# Fitting a nanobody to the helices of a CdiI immunity protein

The surface this nanobody covers, on a CdiI immunity protein domain-containing protein, consists of two helical stretches and a short loop. It mixes leucines and isoleucines with several acidic side chains and an arginine. The nanobody reaches it mainly through its third binding loop, CDR3.

The target sequence: MEKINISELDDLVKIYFGQDHDLIVNGIEIEPKIEAYIAASHKGQKHALIADIELFLEECDDLEKDFDARYEYDFGPELWGTTAGAFLSLVREKVSKALQDEDH

The starting nanobody: QVQLVESGGGLVQTGDSLRLSCAASGRTSIIGLMGWFRQAPGKERELVAAISLKSGTIYYADFAKGRFTISRDNAKNMLYLRMSSLKPEDTAVYYCAADRLDTITLNANLYNYWGQGTQVTVSS

Backbone model:
Amino acid sequence: MEKINISELDDLVKIYFGQDHDLIVNGIEIEPKIEAYIAASHKGQKHALIADIELFLEECDDLEKDFDARYEYDFGPELWGTTAGAFLSLVREKVSKALQDEDH
Amino acid sequence: QVQLVESGGGLVQTGDSLRLSCAASGRTSIIGLMGWFRQAPGKERELVAAISLKSGTIYYADFAKGRFTISRDNAKNMLYLRMSSLKPEDTAVYYCAADRLDTITLNANLYNYWGQGTQVTVSS
Repeated sequence: MEKINISELDDLVKIYFGQDHDLIVNGIEIEPKIEAYIAASHKGQKHALIADIELFLEECDDLEKDFDARYEYDFGPELWGTTAGAFLSLVREKVSKALQDEDH
Repeated sequence: QVQLVESGGGLVQTGDSLRLSCAASGRTSIIGLMGWFRQAPGKERELVAAISLKSGTIYYADFAKGRFTISRDNAKNMLYLRMSSLKPEDTAVYYCAADRLDTITLNANLYNYWGQGTQVTVSS
């Protein structure tokens, strides 16, 4: 589990939701931070992020426990009023929409 | 891996009822979301109904409300779509779909598990 290569997901979590998250986008709202990632990332990064999310979901046994174990010192979804499942759903939805808009 | 197999499609007349079934097998414990999509010729796949297995939340498309009922038998890993008052515009291939994440989405591209589809044809 911890040994899978999901570096784009790790970067999203650690940069935009880690201890310095407020420097990236002021506040504790999840959606503005996802939008900041979308604005700062290239199409290839967005594709990699979705692929990383799908790989994590394929490999994990207990989604919430495995997510918490990997990001224990970076991001506690419950402190942000969400769950790992809800968080990943929102990221996947918004990034997929952004990719569709870029393909126009 | 999760496998989905639909059954119950066929030719019916306007006003008839029909029940679609979807059998899930494999690593079914990871499924968080199940739903039914349909695709009519020349149209995009569209969500008919979905159920979040974690919350029990149910979604129905506007065209399905009052006519279609989604239900699940957890013990048998079965998903059902009971369709009543069928119309010619309900003619489509109906697909069972599932995903590990449990938040309902209308975006077919975000469902990772799909059946082969079952044809429903509603004649005048």

All structures and outcomes here are model predictions, untested by experiment. Numbering runs sequentially along each chain rather than following an antibody scheme. Mutations are always in the nanobody, and each variant is built on and compared with the baseline, the best design so far.

## 1. D102P and T103S

Do D102P and T103S make the nanobody a weaker binder? In CDR3, Asp102 has no lasting target contact, while Thr103 rests against target Ser89.

Not weaker; it is predicted to be stronger, and both mutations enter the baseline. Pro102 settles against target Gly85, and Ser103 hydrogen-bonds to Ser89 through both backbone and side chain, though the nanobody's Arg27 loses its bond to the target's Cys60 backbone. Proline may stiffen the loop while the smaller serine lets it approach the helix.

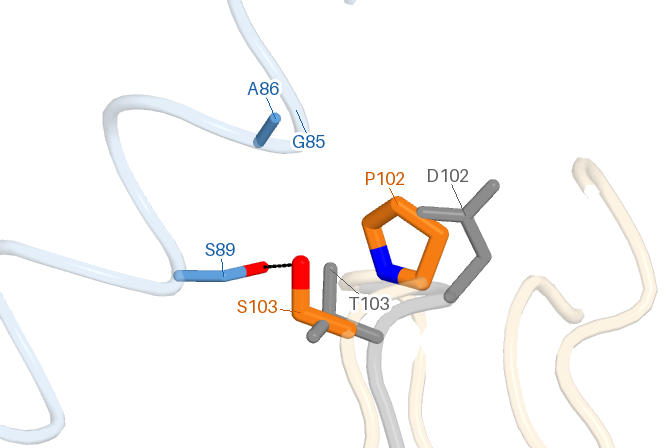
D102P and T103S near target Gly85, Ala86 and Ser89, with old side chains in gray, new ones in orange and target residues in blue. In every panel, a dashed line is a polar contact in that particular model; the text counts only contacts that most of the models share.

## 2. I58T and L110F

Does binding rise after I58T and L110F? Ile58, in CDR2, makes no regular contact. Leu110, in CDR3, lies against target Arg92, Glu93 and Ser96, and its backbone hydrogen-bonds to Arg92.

No, predicted binding falls. Thr58 stays uninvolved, and Phe110 keeps its packing with Arg92 and Ser96 but loses Glu93 and the backbone bond. The nanobody's Arg100 also lets go of the target's Asp61 backbone. Those losses may matter, though an indirect effect of Thr58 remains possible.

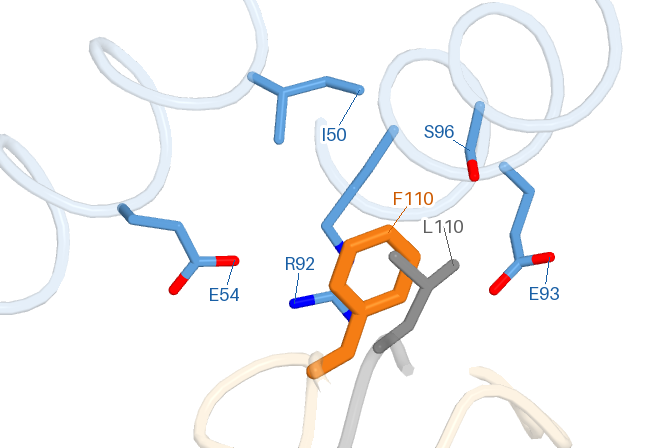
L110F beside target Ile50, Arg92, Glu93 and Ser96.

## 3. N107I and L110F

Does pairing N107I with L110F weaken binding? Asn107, also in CDR3, only brushes target Ser96 and Gln100, while Leu110 has its contacts with Arg92, Glu93 and Ser96.

Yes, the model predicts a large drop. Ile107 merely grazes Glu93 and Ser96. Phe110 again lacks the backbone bond to Arg92, and the nanobody's Ser103 loses its own to target Ser89, suggesting that the loop sits less snugly.

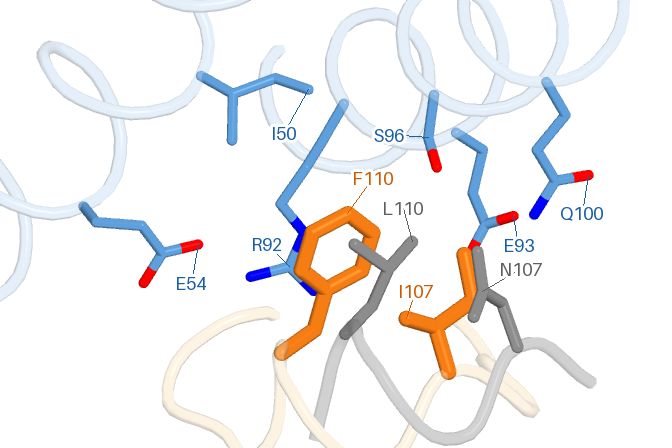
L110F and N107I near target Arg92, Glu93, Ser96 and Gln100.

## 4. L110F and N112H

Is the L110F, N112H variant a weaker or stronger partner? Leu110 sits against target Arg92, Glu93 and Ser96, and Asn112, late in CDR3, hydrogen-bonds to target Glu54.

Much weaker, the prediction suggests. Phe110 keeps all of leucine's neighbors but not its backbone bond, and His112 hardly reaches Glu54. The backbone bond from the nanobody's Ser103 to target Ser89 also goes. This loop may struggle to accommodate the rings while keeping its polar contacts.

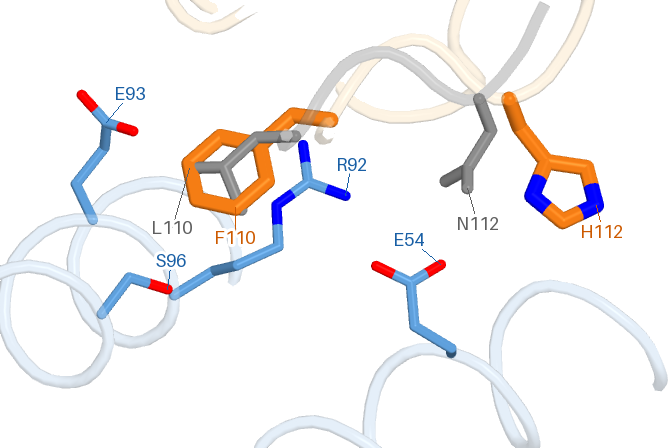
L110F and N112H with target Glu54, Arg92, Glu93 and Ser96.

## 5. S103G, N107I, N109D and L110F

Might S103G, N107I, N109D and L110F together make a weaker binder? Ser103 hydrogen-bonds to target Ser89, Asn107 and Asn109 skim the area around target Gln100, and Leu110 leans on Arg92, Glu93 and Ser96.

In fact it is predicted to be stronger, and all four are carried forward. Gly103 keeps the backbone bond to Ser89, and Phe110 now reaches target Ile50 as well as Arg92 and Ser96. Ile107 makes only glancing contact and Asp109 none that lasts, while the nanobody's Arg100 gives up packing with target Cys60 and its bond to Asp61.

Only S103G and N109D separate this from variant 3, so one or both make the difference. Glycine may free the loop to bring the ring against hydrophobic Ile50.

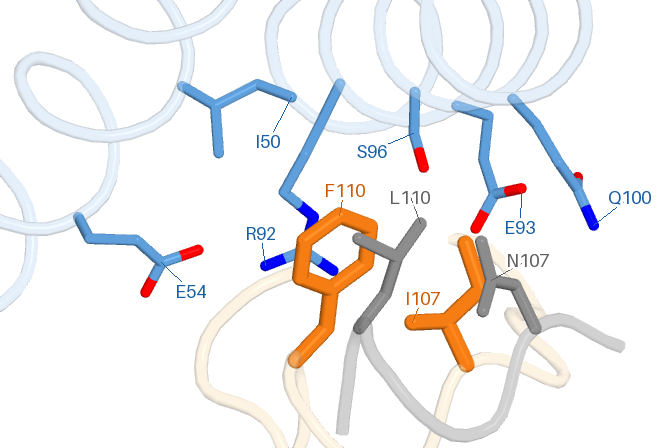
L110F and N107I near target Ile50, Arg92, Glu93 and Ser96.

## 6. T105V and L106P

Does binding increase with T105V and L106P? In CDR3, Thr105 hydrogen-bonds to target Glu93, which Leu106 touches only lightly.

No, computed binding falls sharply. Val105 just brushes target Arg92, Pro106 has no stable contact, and the nanobody's Phe110 slips off target Ile50. Valine has threonine's shape without the hydroxyl that suits a carboxylate, and proline may distort the loop as well.

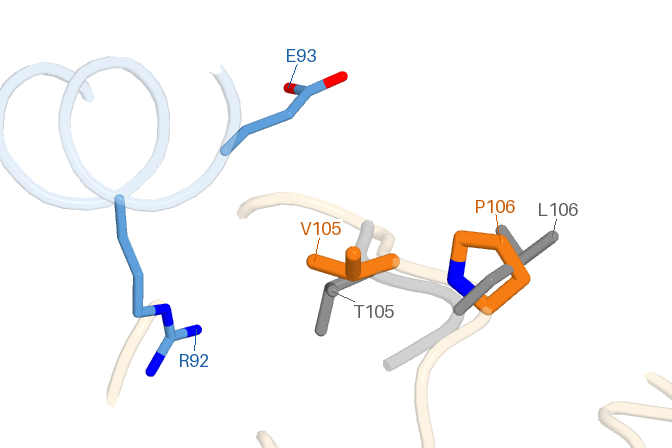
T105V and L106P near target Arg92 and Glu93.

## 7. G103T and F110L

Do G103T and F110L, which restore two starting residues, weaken binding? Gly103 bonds through its backbone to target Ser89, and Phe110 nestles against Ile50, Arg92 and Ser96.

Yes, greatly, according to the model. Thr103 touches Ser89 without the hydrogen bond. Leu110 regains its backbone bond to Arg92 but misses Ile50, and the nanobody's Arg100 recovers its contacts with target Cys60 and Asp61. Apparently these gains are worth less than what Gly103 and Phe110 provide together.

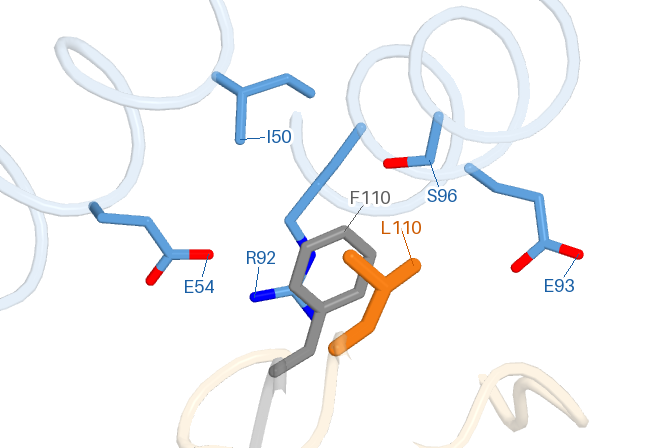
F110L among target Ile50, Arg92, Glu93 and Ser96.

## 8. R27F and I104L

Is the R27F, I104L variant the weaker or the stronger partner? Arg27, in CDR1, hydrogen-bonds to the backbone of target Asp61. Ile104, in CDR3, grazes target Glu93.

Weaker, it appears from the prediction. Phe27 finds no lasting contact, while Leu104 grazes Glu93 as before. The likelier cost is at position 27, since a phenyl ring cannot donate arginine's hydrogen bond to the target's acidic loop.

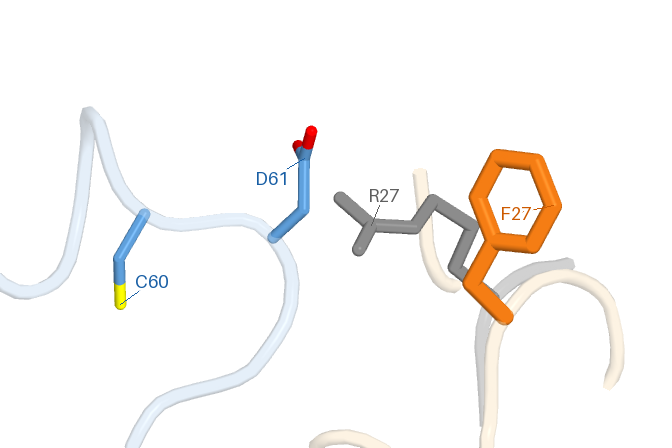
R27F beside target Cys60 and Asp61.

## 9. R100H and I107L

Would R100H with I107L make a weaker binder? Arg100, in CDR3, lies along target Leu57 and Glu58 and hydrogen-bonds to the Leu57 backbone. Ile107 lightly touches target Glu93 and Ser96.

Yes, a far weaker one in the model. His100 still meets Leu57 but loses the hydrogen bond and Glu58, and Leu107 remains peripheral, near Ser96. Shorter and usually neutral, histidine probably lacks the reach and charge this acidic helix end favors.

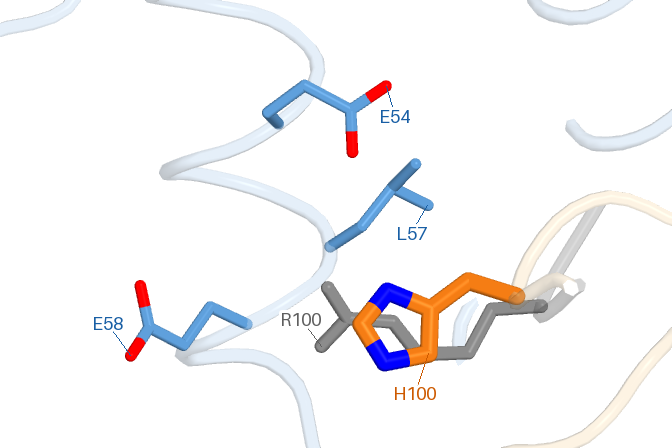
R100H with target Glu54, Leu57 and Glu58.

## 10. D99N and L101Y

Does binding go up after D99N and L101Y? In CDR3, Asp99 forms a salt bridge with target Arg92, and Leu101 fits among target Leu57, Leu88 and Arg92.

No, it is predicted to fall steeply, and the model cannot place the nanobody reliably. Asparagine removes the salt bridge's negative charge, and tyrosine may crowd a hydrophobic spot that suits leucine. Either could be responsible.

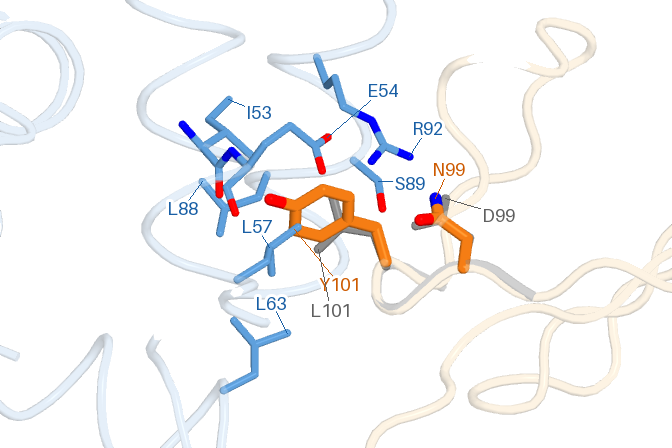
L101Y and D99N, overlaid on the earlier design's pose, with target Leu57, Leu88 and Arg92.

## 11. L33A and N112H

Do L33A and N112H weaken binding? Leu33, in CDR1, has no regular target contact, and Asn112 by now only skims target Glu54.

No, they strengthen predicted binding, and both join the baseline. His112 hydrogen-bonds to Glu54, while Ala33 makes no steady contact either. The same histidine barely reached Glu54 in variant 4, so its value seems to depend on its surroundings. The intervening CDR3 mutations, or room freed by Ala33, may position it better.

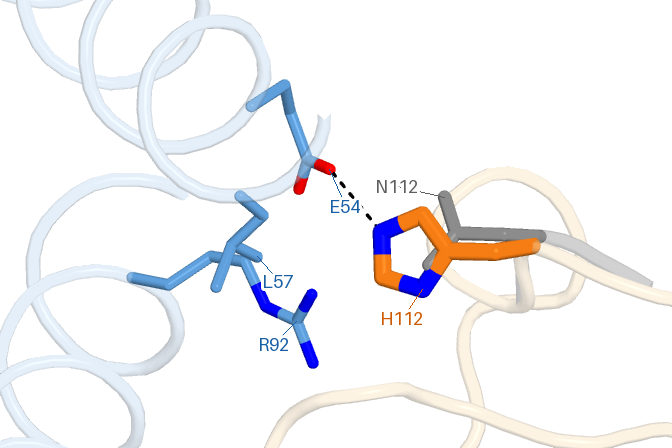
N112H near target Glu54, Leu57 and Arg92.

## 12. R27F and G103A

Do R27F and G103A give a weaker or a stronger partner? Arg27 now holds target Asp61 by both a salt bridge and a bond to its backbone. Gly103 has its backbone bond to target Ser89.

A much weaker one, by the model's estimate. Phe27 only grazes Asp61, while Ala103 keeps the Ser89 bond. Losing arginine's charge pairing plausibly hurts. Alanine might also restrict the loop, but its contacts show no penalty.

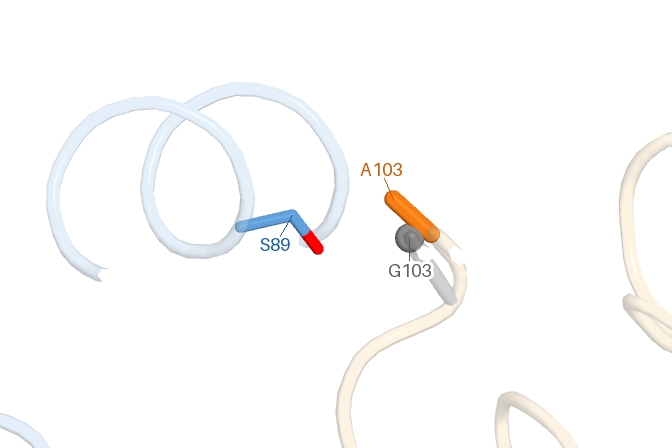
G103A beside target Ser89.

## 13. D99Q, R100I, T105W and F110Y

Is the nanobody a weaker binder with D99Q, R100I, T105W and F110Y? On the target, Asp99 pairs with Arg92, Arg100 bonds to the Leu57 and Cys60 backbones, Thr105 bonds to Glu93, and Phe110 contacts Ile50, Arg92 and Ser96.

Yes, it is predicted to be far weaker, with no trustworthy binding arrangement. Two charges disappear and a small hydroxyl-bearing side chain becomes a bulky ring, probably disrupting several anchors at once. Tyrosine's own effect cannot be separated out.

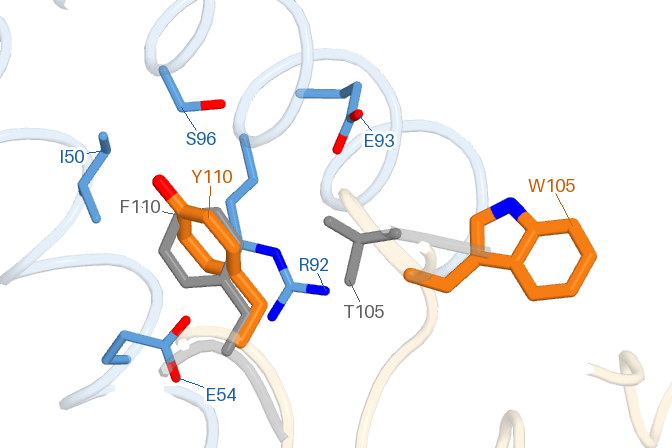
F110Y and T105W, overlaid on the earlier design's pose, with target Ile50, Arg92, Glu93 and Ser96.

## 14. L101R and I107V

Does binding rise with L101R and I107V? Leu101 is tucked among target Leu57, Leu88, Ser89 and Arg92, whereas Ile107 just brushes Ser96 and Gln100.

No, expected binding drops heavily, and the nanobody's placement becomes uncertain. Arg101 is the likelier cause, since it would put a positive charge among leucines and next to the target's own arginine.

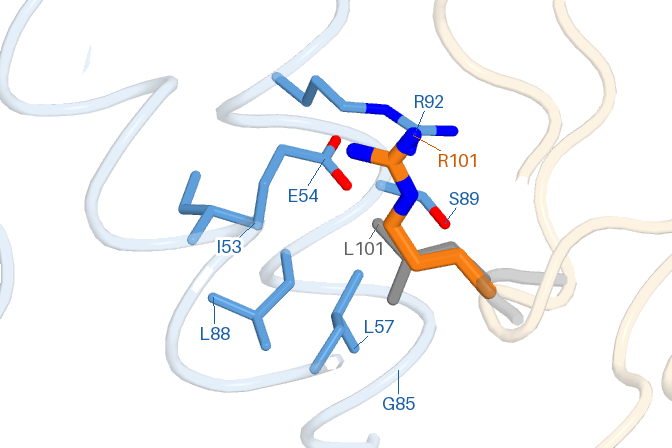
L101R, overlaid on the earlier design's pose, with target Leu57, Leu88, Ser89 and Arg92.

## 15. P102Y and H112W

Do P102Y and H112W weaken binding? Pro102 rests on target Gly85, and His112 hydrogen-bonds to target Glu54.

Yes, severely in the prediction, which settles on no dependable complex. Tyrosine gives up proline's compact rigidity, and tryptophan may be too large to reproduce histidine's bond, though both explanations are tentative.

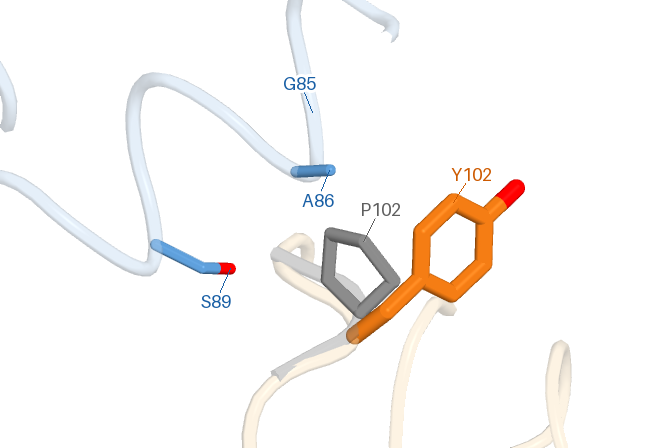
P102Y near target Gly85, Ala86 and Ser89.

## 16. G103N and T105R

Is the G103N, T105R variant a weaker or stronger partner? Gly103 hydrogen-bonds to target Ser89, and Thr105 to target Glu93.

Far weaker, the model suggests, and its docking position is unclear. Arginine could in principle pair with Glu93, but both replacements add bulk where the loop runs close to the helix, which may outweigh any charge attraction.

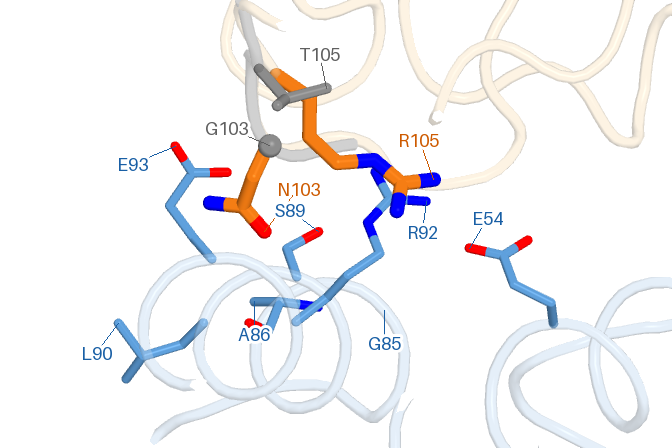
G103N and T105R, overlaid on the earlier design's pose, with target Ser89, Arg92 and Glu93.

## 17. P102Q and F110V

Might P102Q and F110V make a weaker binder? Pro102 sits against target Gly85, and Phe110 spans target Ile50, Arg92 and Ser96.

Yes, a much weaker one as modeled, without a reliable bound structure. Glutamine may loosen the loop, and valine is probably too short to reach Ile50.

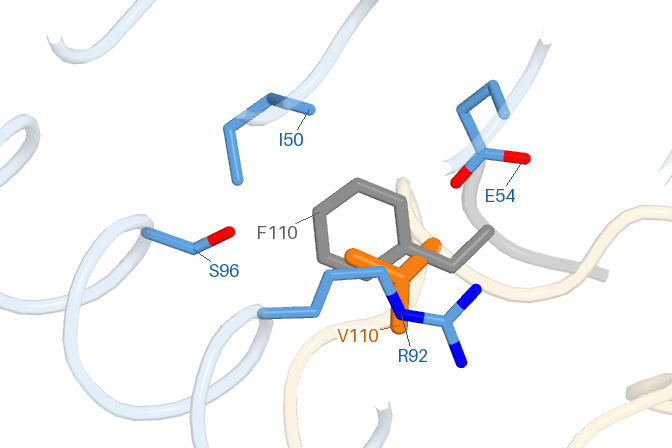
F110V with target Ile50, Glu54, Arg92 and Ser96.

## What this target wants

The best design is variant 11, which differs from the start by L33A, D102P, T103G, N107I, N109D, L110F and N112H. Its interface is modeled with confidence, and its predicted binding is far better than the starting nanobody's.

Its sequence: QVQLVESGGGLVQTGDSLRLSCAASGRTSIIGAMGWFRQAPGKERELVAAISLKSGTIYYADFAKGRFTISRDNAKNMLYLRMSSLKPEDTAVYYCAADRLPGITLIADFYHYWGQGTQVTVSS

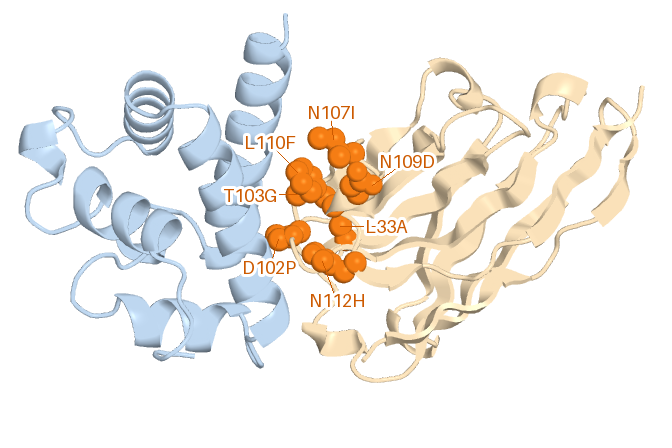
The final complex, with the target in pale blue, the nanobody in pale orange and side chains that differ from the start as orange spheres.

The predictions favor a CDR3 with two hydrophobic anchors: Leu101 between target Leu57 and Leu88, and Phe110 reaching target Ile50. Between them they favor compact residues along the helix, with Pro102 on target Gly85 and Gly103 bonding to target Ser89.

Around this core, the model prefers matched polar partners. The nanobody's Asp99 pairs with target Arg92, Thr105 with Glu93, and His112 with Glu54. Its Arg27 and Arg100 hold the acidic stretch from target Leu57 to Asp61.

The predictions argue against removing those charges, putting bulk or charge at 101, or enlarging 103 and 105. Because every variant combines mutations, these preferences are inferences, and context matters: Phe110 and His112 each appear in poorer variants before featuring in a better one.